Shaping a minibinder against a head decoration protein

Our target was a head decoration protein from Chloroflexota, possibly a single domain of it: MMQQEANGVKWMYGQVAVAAADDTDSDGAALDMQDYDGAFFVVPIEDSVATGVATLTAKQCDTSGGIYAALSGAVATATSATNDDLNTKLLIVDVYRPQERYLKANVKSVTANIAFGTLYQFAYKGRKSPVAQIAAEVAQLTCVASPAEA

Our starting binder had 91 residues: SFNDYSIEEFALNVVAAQNIGREAGLSQDDQVELVRIVMGDWVEKGIKFQPLRSEEDRREFIRRIREALAEYAKEDPELARRLRERIDRLQ

In silico complex, binder last:
């Protein structure tokens, strides 16, 4: 797992691309939030089949290897209406000031096949700028602050 | 700095860099390495790009990729060479 720390940002990929399936449920790598203020997770949808639902979530734990708990509201999801309509679009979840030391993303598909590209994860210091406009290339961006566990 | 990017701006540039790497024929692992090197360099230099929507944007993006790889060659010349070889085949 590759990791870069520079200019107040720590990043690594959380997992490689996930082949098309209708039952993906896959955790990325643990991201240590010590000395960081927040993190965001990015996954492109590489292929979508109509009715498929793609979901990116964030979860947390007080240890890197522990059992992670889902974070309430830390969810970005998209449902395919027609084949390929989500191709190249991004799901993004930002978690500001998490309550536990470790974050992890999960990617999930249900109902019909979804292929995911590389999951990226970035820990940052300070506060990322609020979203002013959602670009057409982003299927959903969700930002939460200090969310409770679900 | 990193805080000068919006989340969407940063994420779209990450994916654009990966897409350029894919177009260049890089393996998935080398696409990810390219993204790490490029975004690290751009954050350090304060370079901001919007999603690629014109041929001029794409040419400038590729030029910046080559600059990032040239700088990274000081740290890992073999990886930089492997990535640059493929990037240099792009129009």
């Amino acid at each position: 797992m590759m990791q870069q720390e520079a200019n107040g940002v720590k990043w690594m990929y959380g997992q490689v691309a996930v082949a098309a399936a209708d039952d993906t449920d896959s955790d990325g790598a643990a991201l240590d939030m010590q000395d960081y203020d927040g993190a965001f997770f990015v996954v492109p949808i590489e292929d979508s089949v109509a009715t498929g639902v793609a979901t990116l979530t964030a979860k947390q734990c007080d240890t890197s290897g522990g059992i992670y708990a889902a974070l309430s509201g830390a969810v970005a999801t998209a449902t395919s209406a027609t084949n390929d309509d989500l191709n190249t679009k991004l799901l993004i979840v930002d978690v500001y000031r998490p309550q536990e030391r470790y974050l992890k993303a999960n990617v999930k598909s249900v109902t019909a096949n979804i292929a995911f590209g590389t999951l990226y994860q970035f820990a940052y210091k300070g506060r990322k700028s609020p979203v002013a406009q959602i670009a057409a290339e982003v299927a959903q961006l969700t930002c939460v602050a200090s969310p409770a566990e679900a | 700095s990193f805080n000068d990017y919006s989340i969407e701006e940063f994420a779209l540039n990450v994916v654009a860099a990966q897409n350029i790497g894919r177009e260049a024929g890089l393996s998935q692992d080398d696409q990810v390495e390219l993204v790490r090197i490029v975004m690290g360099d751009w954050v350090e230099k304060g370079i901001k790009f919007q999603p690629l929507r014109s041929e001029e944007d794409r040419r400038e993006f590729i030029r910046r990729i080559r600059e990032a790889l040239a700088e990274y060659a000081k740290e890992d010349p073999e990886l930089a060479r492997r990535l640059r070889e493929r990037i240099d085949r792009l129009q």

The site was a largely hydrophobic stretch of target strands, including Phe40, Val42, Leu90, Tyr120 and Phe122, bordered by loops and a short helix. The binder laid its first helix across it, with its opening loop and second helix alongside. Every structure and outcome here was computed, and no affinity was measured.

Round 1 brought E8K and G40K. Predicted binding was far weaker than for the starting design, with no reliable pose. The binder's Glu8 had rested against the target's Val131 and Leu141, while its Gly40 only grazed the target's Asn7. Either the charge reversal or the added bulk could have been responsible.

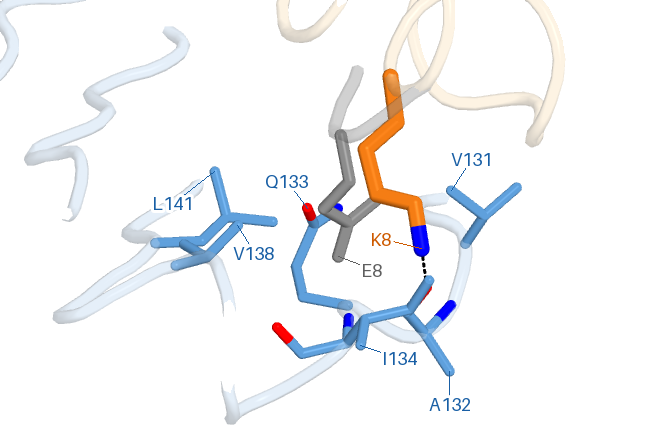
E8K near the target's Val131 and Leu141, with the old side chain gray, the new one orange and target residues blue. Here and below, any dashes link polar atoms that lie close in one sampled model; the discussion ignores those that don't recur across predictions.

Round 2 paired I7F with E8H, and modelled binding was much weaker, again without a dependable pose. The binder's Ile7 had nestled against the target's Phe40, Asp94 and Lys128. Two neighboring rings may have crowded the interface.

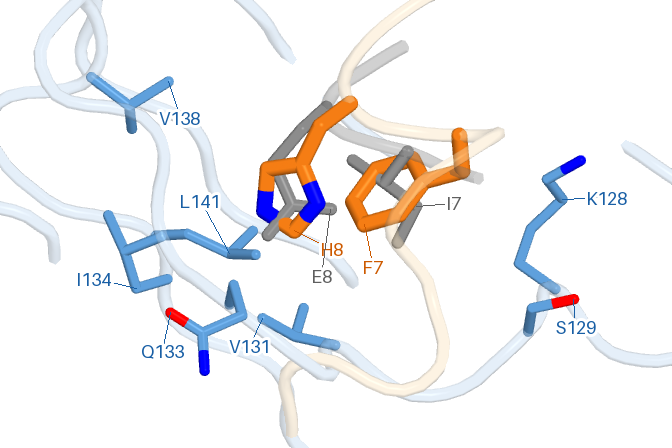
I7F and E8H overlaid on the earlier pose, near the target's Lys128, Val131 and Leu141.

With N3S and Q18F in round 3, the binder was predicted to hold far less tightly, and its placement became uncertain. Its Asn3 had hydrogen-bonded to the backbone of the target's Lys125, and its Gln18 to the target's Thr118 and Tyr120. Phenylalanine cannot make those bonds, though serine may have contributed too.

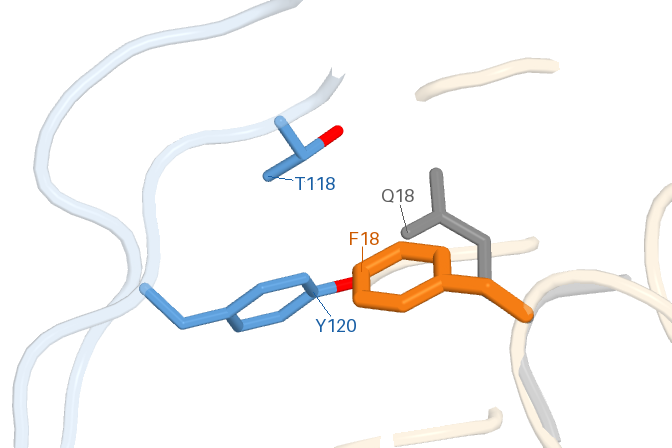
Q18F overlaid on the earlier pose, beside the target's Thr118 and Tyr120.

In round 4, the computed verdict on R36W was sharply reduced binding, with no credible pose. The binder's Arg36 had hydrogen-bonded to the target's Gln4 and leaned on its Trp11. A rigid indole probably could not replace that flexible, polar reach.

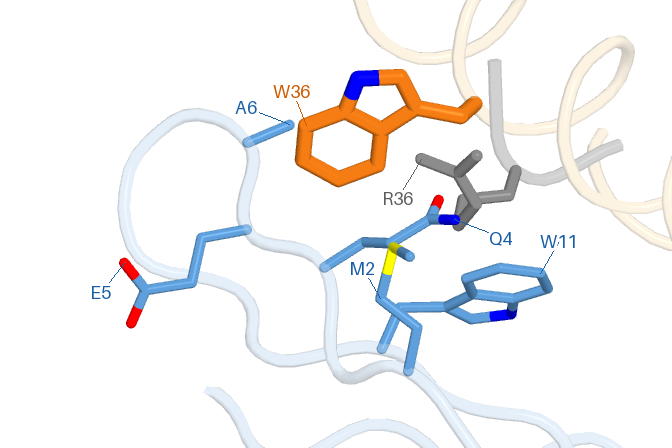
R36W near the target's Gln4 and Trp11.

For Q18R in round 5, predicted binding fell far below that of the starting design, and no clear pose emerged. Arginine can donate hydrogen bonds, but it is longer than glutamine and charged, so it may have fitted poorly against the target's Thr118 and Tyr120.

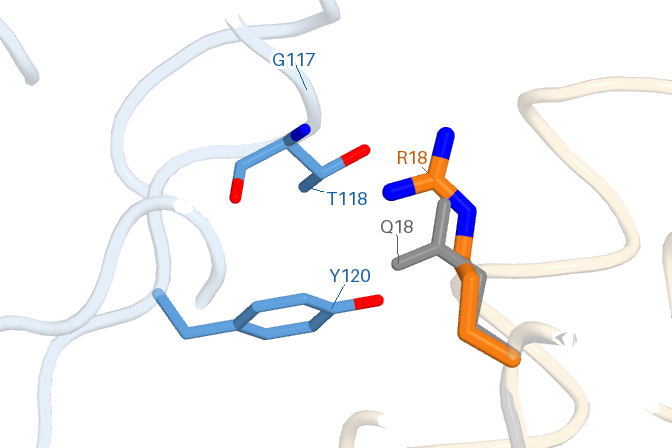
Q18R overlaid on the earlier pose, beside the target's Thr118 and Tyr120.

Round 6 combined L12Y and V32I, and modelled binding was stronger. Binder position 12 traded the target's Leu90 for Ile134 and kept Glu137, while position 32 traded the target's Met2 for Trp11 and kept Tyr13. The larger side chains may have filled space better, although the binder's Gln28 lost a hydrogen bond to the target's Thr118. Neither mutation could be credited alone, and both went forward.

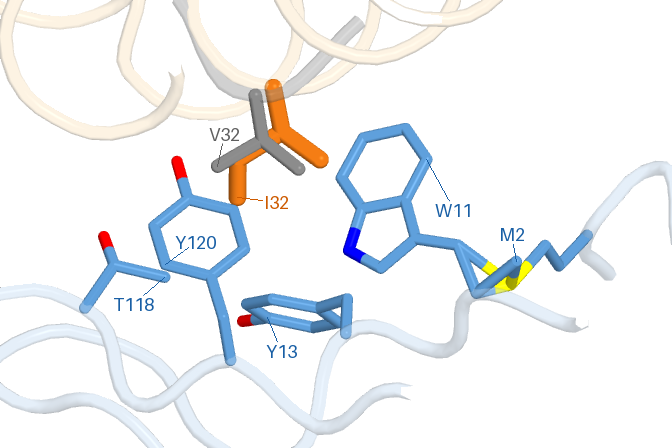
V32I among the target's Met2, Trp11 and Tyr13.

With N3D in round 7, the binder was predicted to bind more tightly, and this became the best design so far. Both old and new side chains only brushed the target's Lys128, and the binder's Ile32 slipped off the target's Trp11, so contacts did not explain the gain. Attraction between aspartate and the nearby lysine was one possibility.

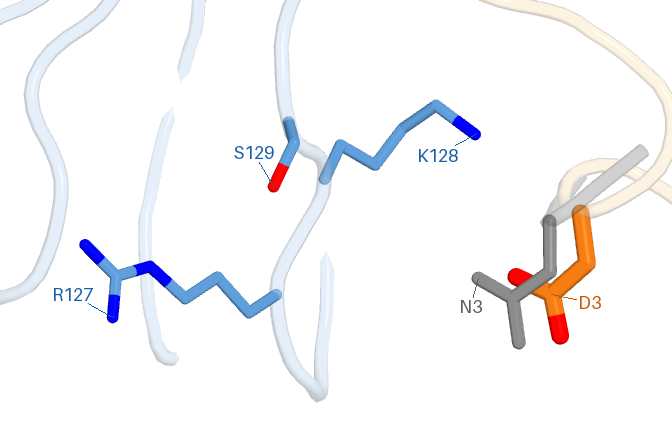
N3D near the target's Arg127 and Lys128.

The computed verdict on A11Y, in round 8, was greatly reduced binding, with no trustworthy pose. The binder's Ala11 had sat against the target's Val42 and Ile92, where there was probably no room for a ring.

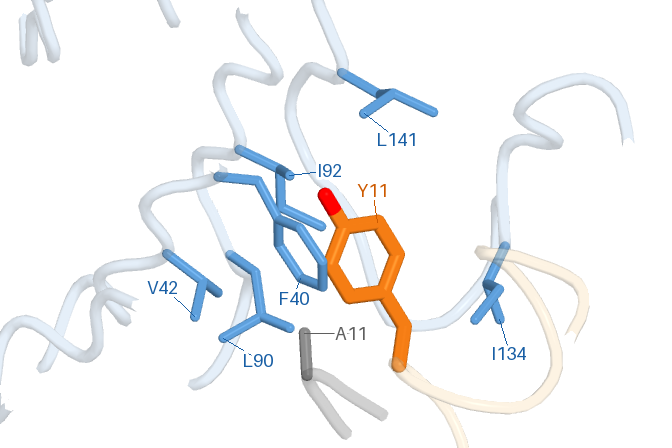
A11Y facing the target's Val42, Leu90 and Ile92.

For E8M in round 9, predicted binding was far below the best design so far, and the pose was unresolved. The binder's Glu8 had lain against the target's Val138 and Leu141. Methionine might seem suited to such greasy neighbors, so the loss suggested that the carboxylate itself mattered.

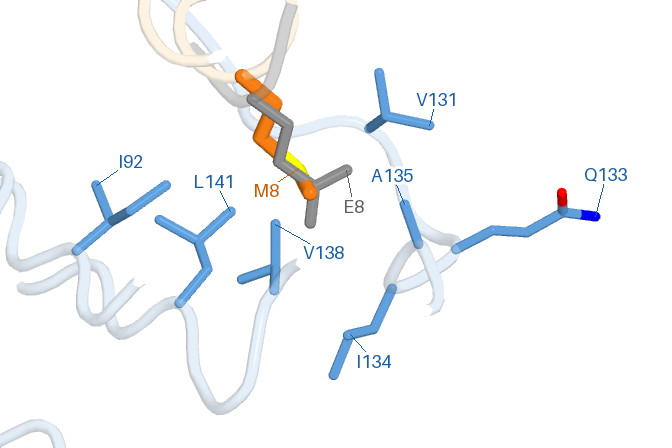
E8M overlaid on the earlier pose, near the target's Val138 and Leu141.

Round 10 joined D3E with E8I, and modelled binding was much weaker, with no settled placement. Binder position 3 kept its charge, while position 8 swapped its carboxylate for a branched hydrocarbon. That echoed the methionine result, though the two mutations were not separated.

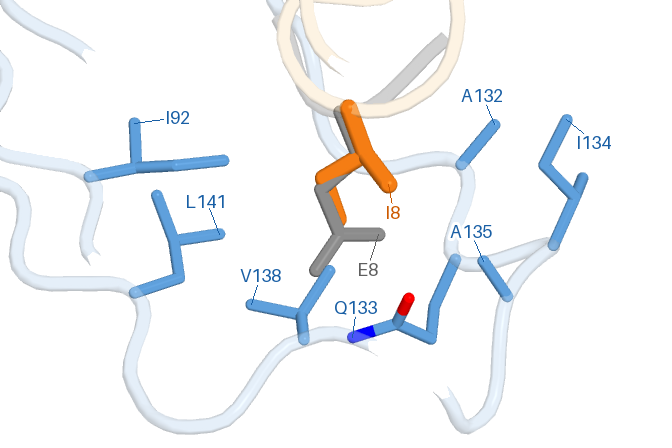
E8I near the target's Ile134, Val138 and Leu141.

With F10L and M39I in round 11, the binder was expected to bind far less tightly. Its Phe10 had touched the target's Trp11, Phe40 and Phe122, but leucine reached only Phe40. Binder position 39 also lost its hold on the target's Trp11. Thinner packing on these aromatics was a plausible cause.

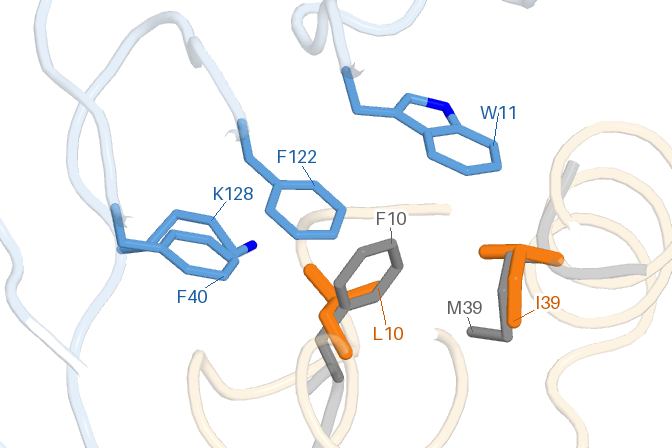
F10L and M39I near the target's Trp11, Phe40 and Phe122.

In round 12, the computed verdict on S6G with E8P was a large drop in binding. Binder position 6 let go of the target's Val131, and proline only skimmed the surface Glu8 had occupied. The binder's Phe2 and Tyr5 also lost their backbone hydrogen bonds to the target's Lys128, perhaps because glycine and proline disturbed the start of the helix.

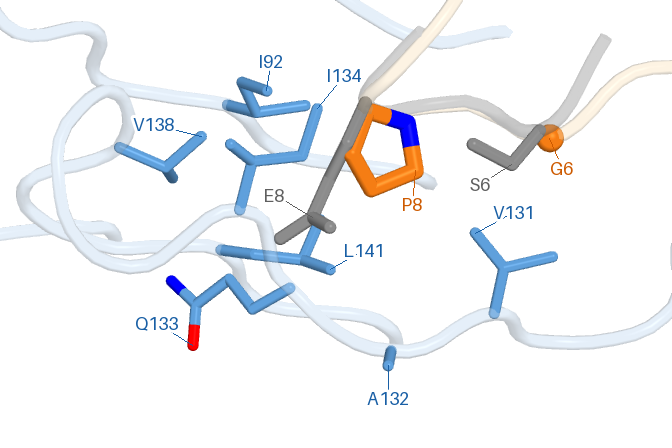
S6G and E8P near the target's Val131, Val138 and Leu141.

For Q18I in round 13, predicted binding was far lower. Isoleucine still touched the target's Tyr120 but could not hydrogen-bond to it or to Thr118, and the binder's backbone bonds to the target's Lys128 vanished too. Evidently, packing alone was not enough here.

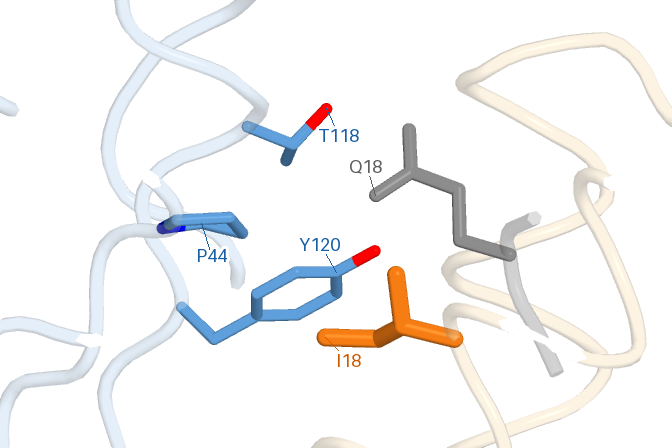
Q18I beside the target's Pro44, Thr118 and Tyr120.

Round 14 put F10L together with V14I, and modelled binding was much weaker. The binder's Ile14 kept valine's contacts with the target's Tyr120 and Phe122, whereas its Leu10 again lost the target's Trp11 and Phe122. A salt bridge from the binder's Arg53 to the target's Glu137 also disappeared. Suspicion fell on the recurring F10L, though it was never tested alone.

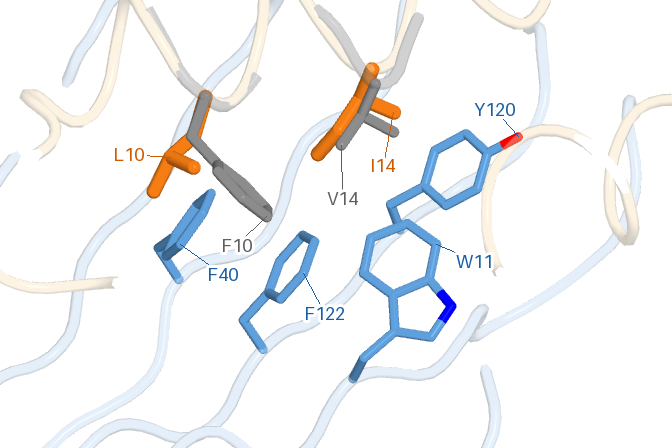
F10L and V14I near the target's Phe40, Tyr120 and Phe122.

With Q28H in round 15, the binder was predicted to bind more tightly, giving a new best design so far. Histidine touched the target's Val16 and hydrogen-bonded to Thr118, as glutamine by then did. Elsewhere, the binder's Glu8 gained a hydrogen bond to the backbone of the target's Ala132, and its Ile32 met the target's Tyr120, while its Arg53 lost the salt bridge. The ring may have seated the binder slightly differently.

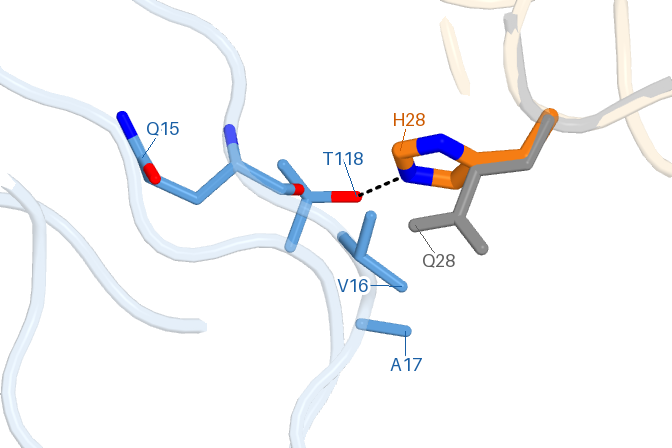
Q28H beside the target's Val16 and Thr118.

In round 16, the computed verdict on I32H with E44N was greatly reduced binding, with no convincing pose. The binder's Ile32 had rested on the target's Tyr120, while its Glu44 hardly reached the target's Asn7. A polar ring in place of hydrophobic packing was the likelier culprit, though unproven.

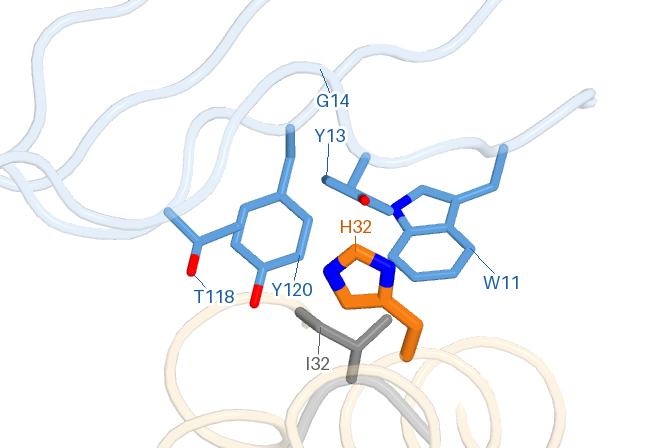
I32H near the target's Trp11, Tyr13 and Tyr120.

For D3P in round 17, predicted binding was lower than for the best design so far. Proline made no lasting target contact, and the neighboring Phe2 lost the target's Phe40 and Tyr124 and its backbone bond to Lys128. Proline may have bent the loop away, and new contacts with the target's Trp11 did not compensate.

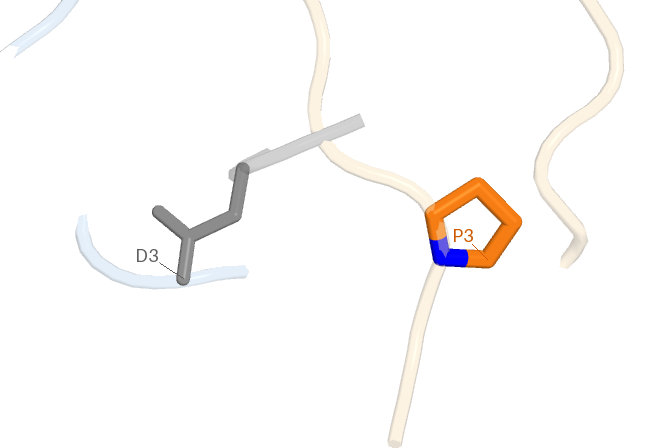
D3P, with the old binder overlaid on the new pose and no target residue near enough to draw.

The best design overall came from round 15 and carried N3D, L12Y, Q28H and V32I. It had a confidently modelled interface and far stronger predicted binding than the start.

Its sequence was: SFDDYSIEEFAYNVVAAQNIGREAGLSHDDQIELVRIVMGDWVEKGIKFQPLRSEEDRREFIRRIREALAEYAKEDPELARRLRERIDRLQ

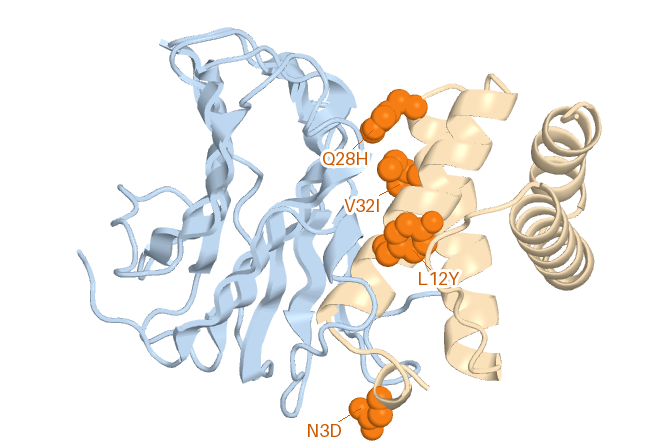
The final complex, with the target pale blue, the binder pale orange and the mutated side chains as orange spheres.

So what did this target want? The predictions favored a hydrophobic face on the binder's first helix: Ile7 and an aromatic Phe10 on the target's Phe40, a small Ala11 on its Val42, and Val14 on its Tyr120 and Phe122. At the edges they favored the binder's Tyr12 and Ile32, as a pair.

They also favored precise polar partners: the binder's Glu8 at the target's Ala132 backbone, Gln18 at the target's Thr118 and Tyr120, and His28 at that same threonine. The binder's opening loop did best with aspartate at position 3 and its backbone bonded to the target's Lys128. They argued against bulk at binder position 11, tryptophan at 36, proline at 3, and every replacement tried for Glu8 or Gln18, however inviting a greasier side chain looked.